# Side-chain choices in a minibinder for a Flavobacterium DUF4843 protein

Target, a DUF4843 domain-containing protein from Flavobacterium: MKKVILFAFLILSSLSFTSCNKDDDNTKENYAKLNDESYSLKTSLYYTDTNNDGTYESILFIYSEGITYDEVNDEFTGQGSLAVIEMDSHPTQDFSGNYTQTDDVYIVFFPLYDFDNLGNGRAPAPENYVLDTFSLSIAKNGDSATINVSGESTDTPALPFEMYYNGNLTFSPID

Starting minibinder, 64 residues: MKKLFRLLSKEELKELLKYDDKLPKDVKDSIKKIIKENPDAERFLVFFDKKGNISQVLPIRERK

The two are predicted to dock like this:
């Protein structure tokens, strides 16, 4: 018994992000794991901006094969898993480091995020899981990164979460 | 204004709607409806097109 009622397309263009520097071609799969259920991840995109006090903020999207970013139209399309990491304050432009819930960091995971169904107006909010406690490690090396997350959701009872991503980071420029 | 996406609080999103007079009325009304129908959403993923107009808004609910 399935239902997929995703008819509203606001903006449709698709262009695969070609990701990755494959020098380290990791045979280890990129994934998110939530309460023992695994979701594949393929692509990462980010931006970094300057705060008024001279620190930096960054936000990362890490997403599965079903989601596509169209550089020509600057829009996401499709559906799939999406992890979002926001780091509101870091001292240099390089956001590599180790972070916990005691830092100004916000992590949310969407098992299924549907960019094509925004205009429904009546679709329920996407199922999502915000992390209450976590350890985040980002090791950025040029245009690539290794990202590890381990933590628990804000739910009651808390759901265990982990994520591994090794791959390219596509920078999205800002004005 | 070349931001692909932002996480905005409910109040920040309301402020953005107030000052963005380029958005069509029915798009603004649709976003207001999203806010109203998701009272437990404290943050929203907001996406922008190349012109800086809001193209997508999705709620993040912090309680299940």
């Amino acid at each position: 018994m399935k239902k997929v009622i995703l008819f509203a397309f606001l903006i449709l263009s698709s262009l695969s992000f070609t990701s990755c520097n494959k020098d380290d071609d990791n045979t280890k799969e990129n994934y998110a794991k939530l309460n023992d259920e695994s979701y594949s991840l393929k692509t990462s995109l980010y931006y970094t901006d300057t705060n008024n006090d001279g620190t930096y903020e960054s936000i990362l999207f890490i997403y599965s094969e079903g989601i596509t970013y169209d550089e020509v139209n600057d829009e996401f399309t499709g559906q799939g898993s999406l992890a979002v990491i926001e780091m509101d304050s870091h001292p240099t432009q390089d956001f590599s480091g180790n972070y916990t819930q005691t830092d100004d960091v916000y992590i949310v995971f969407f098992p299924l995020y549907d960019f094509d169904n925004l205009g429904n107006g009546r679709a329920p909010a996407p199922e999502n899981y915000v992390l209450d406690t976590f350890s985040l490690s980002i090791a950025k090396n040029g245009d690539s990164a290794t990202i590890n997350v381990s933590g628990e959701s804000t739910d009651t009872p808390a759901l265990p979460f982990e994520m591994y991503y090794n791959g390219n980071l596509t920078f999205s420029p800002i004005d | 204004m070349k931001k692909l996406f932002r996480l905005l609080s409910k109040e920040e999103l309301k402020e953005l709607l107030k000052y963005d007079d380029k958005l069509p009325k029915d798009v603004k009304d649709s976003i207001k409806k999203i806010i109203k129908e998701n009272p437990d959403a404290e943050r929203f993923l907001v996406f922008f097109d190349k012109k800086g107009n809001i193209s997508q808004v999705l709620p993040i609910r912090e309680r299940k």

The site on the target combines strands and loops. The strands present aromatic side chains, including Y47, F61, F76, Y106 and F110, alongside acidic D74, E75 and E86. The loops add Y113, F115, acidic E127 and D155, and a tail running from F171 to D175.

All structures and binding effects here are computed predictions, and none comes from an experiment. Each variant is compared with the baseline, the best design up to that point.

## 1. K3M

What happens when methionine replaces binder K3, in the N-terminal loop?

Predicted affinity stays about the same. K3 forms a salt bridge with target D49, whereas M3 only grazes target Y47. Binder F5 loses its backbone hydrogen bond to target Y47, while binder R6 gains a salt bridge with target E57, which may compensate. The baseline keeps K3.

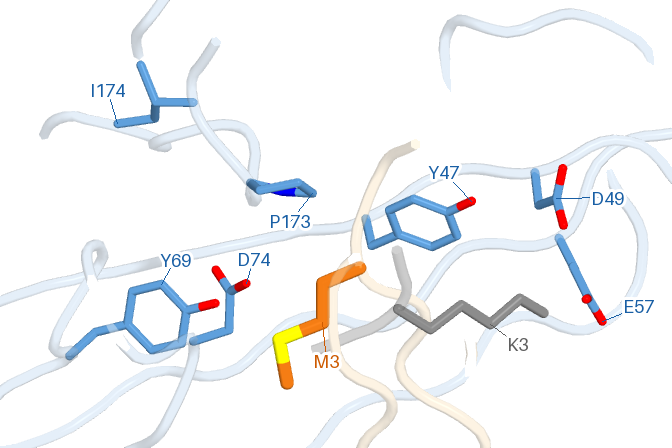
K3M, with the old side chain in gray, the new one in orange, and target residues including Y47, D49 and E57 in blue. Dashes in these pictures mark polar contacts in a single prediction; only those that persist from model to model count as bonds in the text.

## 2. K3E

What does reversing the charge with K3E do?

The calculation again shows little difference. The salt bridge to target D49 disappears, and E3 cannot be placed reliably. Together with K3M, this suggests that the bridge contributes little. K3 stays.

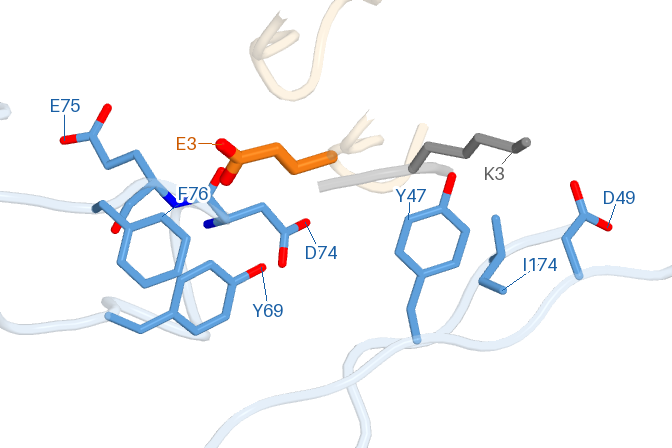
K3E, shown with target Y47, D49 and D74.

## 3. L4R + S30R

How does the design respond to L4R + S30R, in the N-terminal loop and second helix?

Predicted affinity increases. L4 rests against target Y69 and D74, while R4 forms a salt bridge with D74 and a hydrogen bond to the backbone of target P173. S30 has no consistent partner, but R30 reaches the backbone of target G119 with a hydrogen bond. Arginine's length and charge plausibly suit this acidic site, though neither substitution is tested alone. Both enter the baseline.

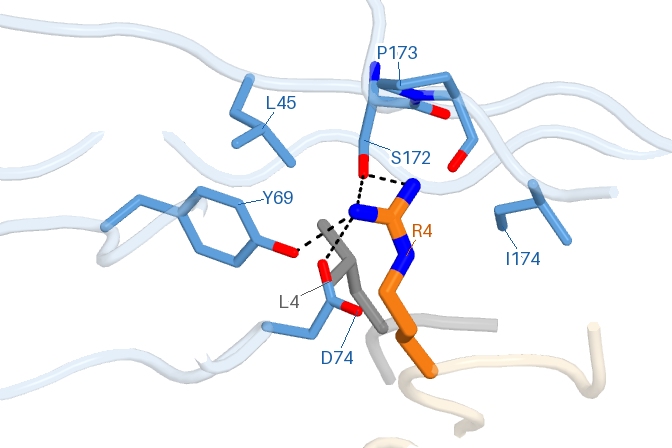
L4R, shown with target Y69, D74 and P173.

## 4. F47I

What follows when F47I trades a ring for a branched side chain on the binder's second strand?

The modelled interaction gets stronger. F47 touches target F76 and F115, whereas I47 touches only F76. Binder K3 gains contact with target E57, and binder R30 loses its hydrogen bond to target G119. These contacts do not readily explain the gain, although isoleucine's preference for strands may help. I47 is carried forward.

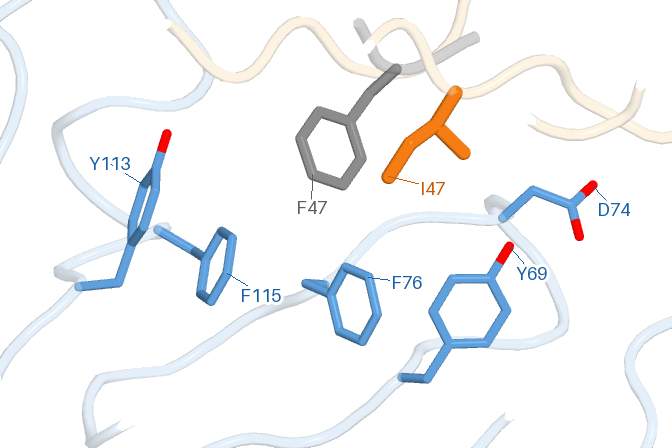
F47I, shown with target F76, Y113 and F115.

## 5. L7I

Does moving a side-chain branch with L7I matter on the binder's first strand?

Predicted affinity hardly moves. I7 keeps leucine's contacts with target E86 and Y106 and adds target I59. Binder E62, however, loses its hydrogen bond to Y106, perhaps offsetting the extra packing. The baseline retains L7.

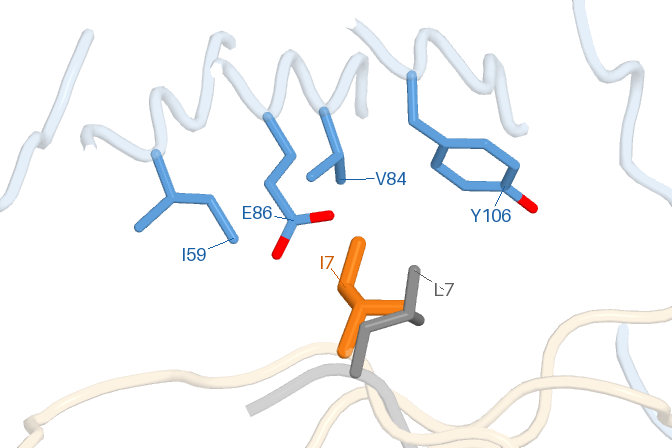
L7I, shown with target I59, E86 and Y106.

## 6. L58V

What is the effect of L58V on the binder's third strand?

It is disfavored by the calculation. Valine meets target Y113 and F115 just as leucine does, so the cost may lie elsewhere: binder R4 loses packing against target D74 and I174, and binder E62 loses its hydrogen bond to target Y106. The baseline is unchanged.

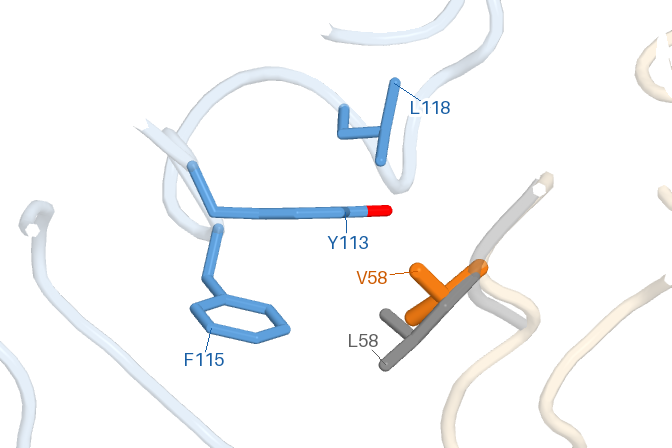
L58V, shown with target Y113, F115 and L118.

## 7. L7I + S55K + R63K

How does L7I + S55K + R63K fare?

Predicted affinity increases. I7 again adds target I59. On the third strand, S55 hydrogen-bonds to the backbone of target D74, while K55 bonds to that of target N73 and lies against acidic E75. In the C-terminal loop, K63 preserves arginine's salt bridges with target E127 and D155 but drops its hydrogen bond to target N128.

Since L7I alone changes little, the gain probably involves one or both lysines, perhaps through the added positive charge beside target E75. All three substitutions are kept.

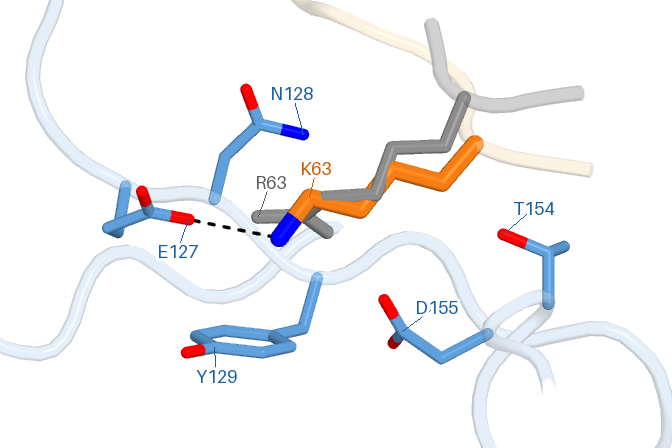
R63K, shown with target E127, N128 and D155.

## 8. K3P + Q56N + L58V

What comes of combining K3P + Q56N + L58V?

The calculation favors this variant. P3 gives up lysine's salt bridge, now with target E57, and sits against target Y47. Binder M1 and K2 engage the target's tail at P173 and I174, possibly because proline stiffens the loop, although binder R4 loses its salt bridge with target D74.

Q56 contacts target E75 and F76, while the shorter N56 hydrogen-bonds to target Y113. V58 keeps Y113 and exchanges target F115 for F110 and P126. Valine is disfavored alone on an earlier baseline, so here it is either helped or outweighed by its surroundings. The whole set joins the baseline.

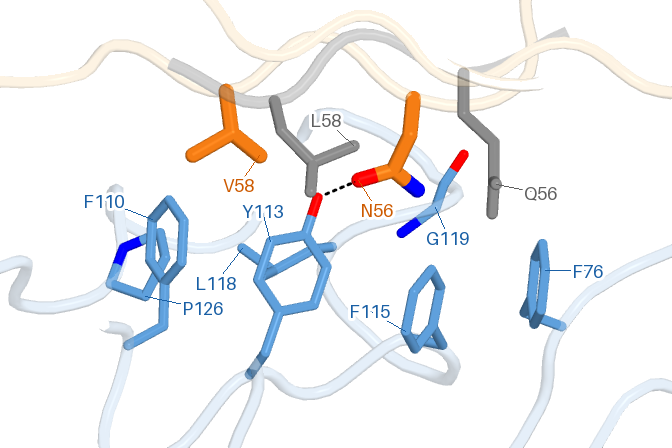
Q56N + L58V, shown with target F76, F110, Y113 and P126.

## 9. P3I

What if P3I puts isoleucine in place of that proline?

Predicted affinity decreases sharply. P3 lies against target Y47, whereas I3 moves to target Y69 and F76 and makes a backbone hydrogen bond to target S172. Binder M1 and K2 lose their hold on target P173 and I174. Proline's restricted backbone thus seems more useful here than a larger hydrophobic side chain. P3 stays.

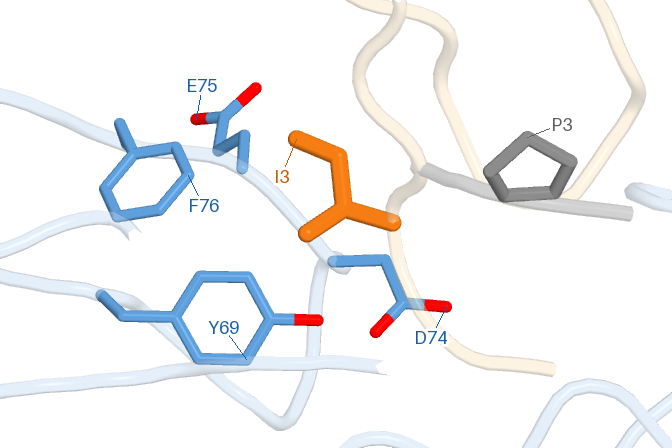
P3I, with the old binder overlaid on the new pose beside target Y69, D74 and F76.

## 10. D49S

How does D49S, on the binder's second strand, affect the interface?

The modelled interaction gets stronger. Binder D49 holds a negative charge close to target D74, while S49 hydrogen-bonds to that residue, as does the backbone of binder K51. Replacing repulsion with a small hydrogen-bond donor is the likely benefit. S49 is carried forward.

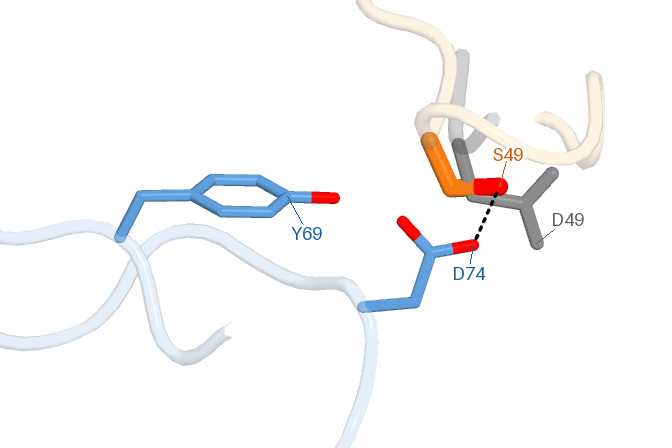
D49S, shown with target Y69 and D74.

## 11. M1E

What does M1E do at the binder's N terminus?

Predicted affinity is essentially unchanged. E1 loses methionine's contact with target F171 but keeps the backbone hydrogen bond to target Y47 and the packing against Y47 and P173. Backbone placement may matter more here than side-chain identity. M1 remains.

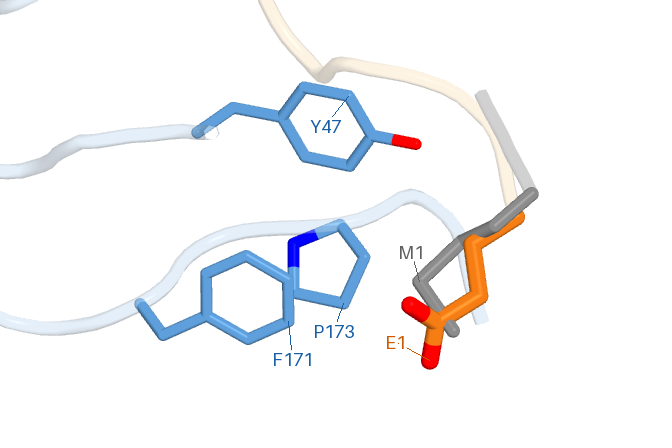
M1E, shown with target Y47, F171 and P173.

## 12. P3L + I7H + I47V

Where does P3L + I7H + I47V lead?

The modelled interaction gets much weaker, and the binder shifts on the target. L3 packs against target F115 and meets target Y47 through a backbone hydrogen bond, while binder M1 loses its own bond to Y47 and its contacts with the tail. Polar H7 hydrogen-bonds to target E86 but leaves V84. I47 nestles among target F61, F76 and F115, whereas V47 merely brushes target Y113. Lost packing and a looser loop could both contribute, and none of the substitutions is kept.

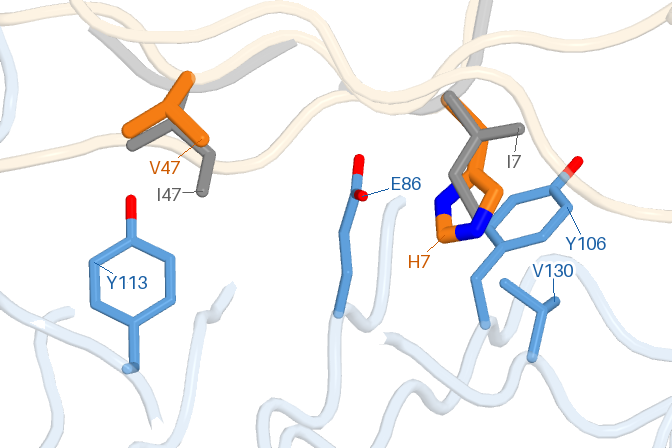
I7H + I47V, with the old binder overlaid on the new pose beside target E86, Y106 and Y113.

## 13. K2R

Does it matter which positive side chain is present, as K2R tests?

The calculation has no clear preference. R2 keeps lysine's packing and backbone pairing with target I174 and adds a backbone hydrogen bond to target Y47. These bonds use the main chain, which may explain why either residue serves. The baseline keeps K2.

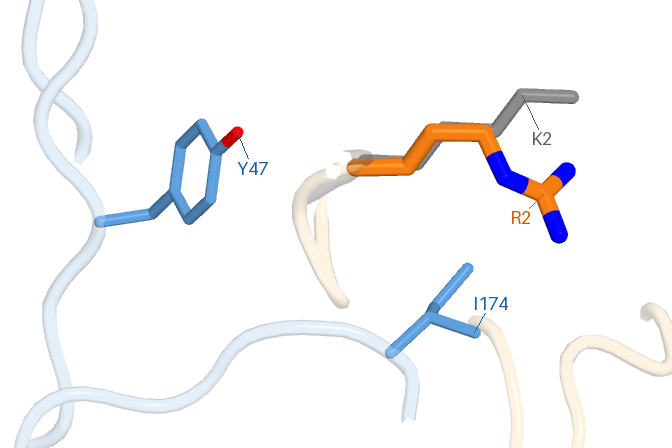
K2R, shown with target Y47 and I174.

## 14. F5W + I60T

What results from F5W + I60T, in the first strand and C-terminal loop?

Predicted affinity decreases greatly. W5 retains target I59, F61 and F76 but exchanges target L45 for Y47 and S172, while binder M1 loses target Y47 and F171. T60 keeps target V108 and replaces packing against target Y106 with a hydrogen bond. The larger ring may displace the binder's N terminus, though its effect cannot be separated from threonine's. Neither is adopted.

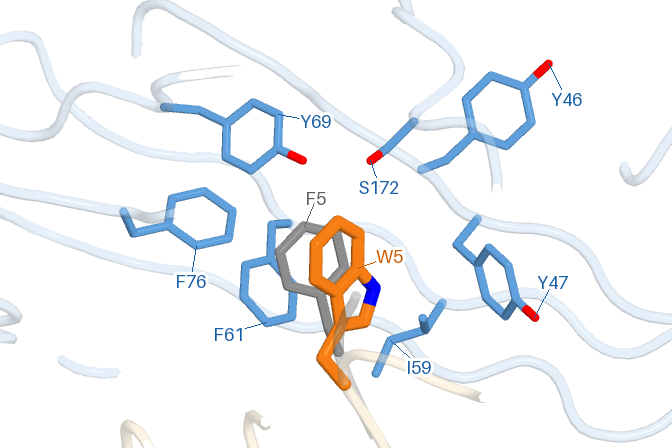
F5W, shown with target Y47, I59, F61 and F76.

## 15. F5Y

What difference does the added hydroxyl of F5Y make?

This variant is strongly disfavored by the calculation. Y5 hydrogen-bonds to the backbone of target F76 and trades target L45 and I59 for Y47 and F115. The binder changes position, and its M1 loses target Y47 and F171. The hydroxyl appears to fit poorly in phenylalanine's nonpolar pocket, finding a partner only after rearrangement. F5 stays.

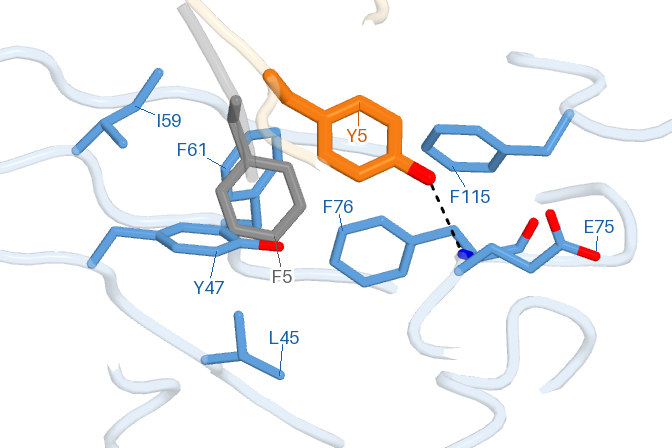
F5Y, shown with target L45, I59, F61 and F76.

## 16. K2H + L45F + K50I

How does the binder do with K2H + L45F + K50I?

Its modelled interaction gets far weaker. H2 abandons the backbone pairing with target I174 for target L45 and S172. On the binder's second strand, F45 keeps target V84 and F110 and adds F61, L82 and Y113. In the following loop, I50 stays by target Y69 and D74 but loses lysine's salt bridge with target E71 and backbone pairing with target D175. The broader aromatic packing may cause crowding or simply fail to repay the lost polar contacts. The baseline stands.

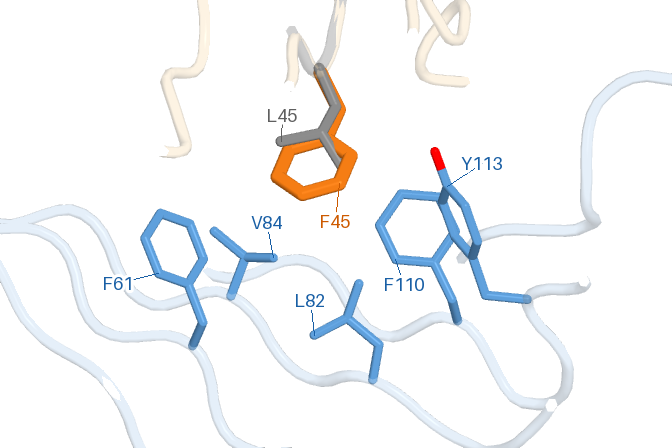
Binder L45F, shown with target F61, L82, V84, F110 and Y113.

## 17. P3K + I47F + I60V

What happens with P3K + I47F + I60V, which restores two starting residues and shortens another side chain?

Predicted affinity decreases steeply, and the binder settles differently. K3 finds no lasting partner, and binder M1 loses target Y47 and F171. F47 touches target Y113 and F115 but leaves F61 and F76, while V60 keeps target Y106 and loses V108. The result agrees with the earlier single substitutions favoring P3 and I47, though each share of the loss is unknown. Nothing is carried forward.

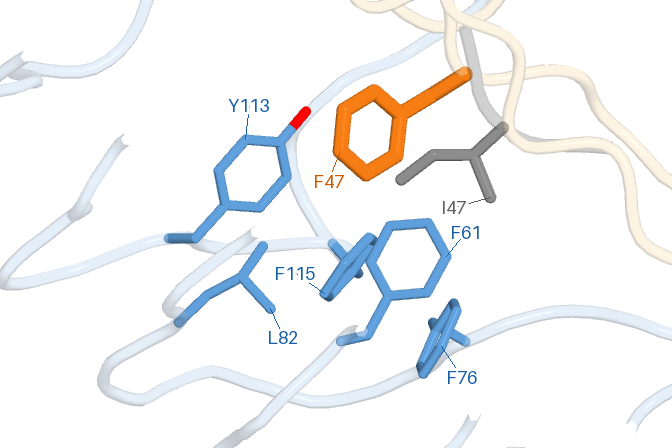
I47F, shown with target F61, F76, Y113 and F115.

## Which design comes out best?

Variant 10 does, with a predicted interaction far stronger than the starting design's. It carries K3P + L4R + L7I + S30R + F47I + D49S + S55K + Q56N + L58V + R63K.

Its sequence: MKPRFRILSKEELKELLKYDDKLPKDVKDRIKKIIKENPDAERFLVIFSKKGNIKNVVPIREKK

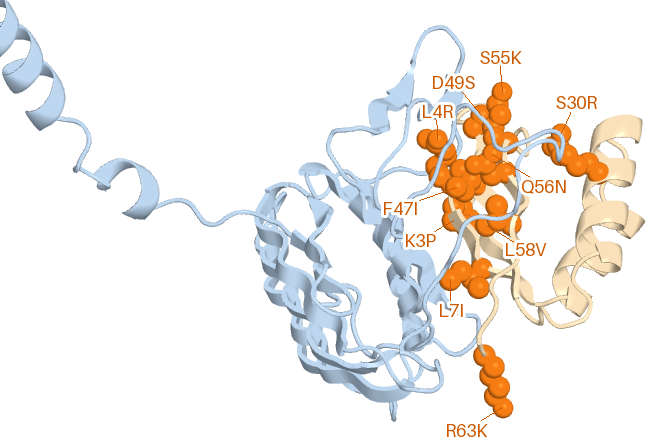
The final complex, with the target in pale blue, the binder in pale orange, and side chains that differ from the start as orange spheres.

## What does this target want from a binder?

The predictions favor a closely fitted hydrophobic center. Binder F5 sits among target L45, I59, F61 and F76, and binder I47 meets target F61, F76 and F115. Single substitutions support both choices. Aliphatic residues at binder positions 7, 45, 58 and 60 extend this surface across target V84, Y106, V108 and F110, though the evidence for their exact identities is less direct.

Around that center, the calculations favor positive or neutral polar residues facing the target's acids: binder S49 at target D74, K50 at E71, K55 at E75, and a C-terminal lysine, K64 in the final model, at E127 and D155. Of these, only S49 is tested alone. They also favor proline at binder position 3, which appears to hold positions 1 and 2 against target Y47 and the tail.

The predictions argue against an acid at binder position 49, tyrosine and possibly tryptophan at position 5, and phenylalanine at position 47. Above all, they disfavor disturbing the binder's N terminus once it is seated: every large drop in predicted affinity comes with lost contacts at binder M1, even when new ones form elsewhere.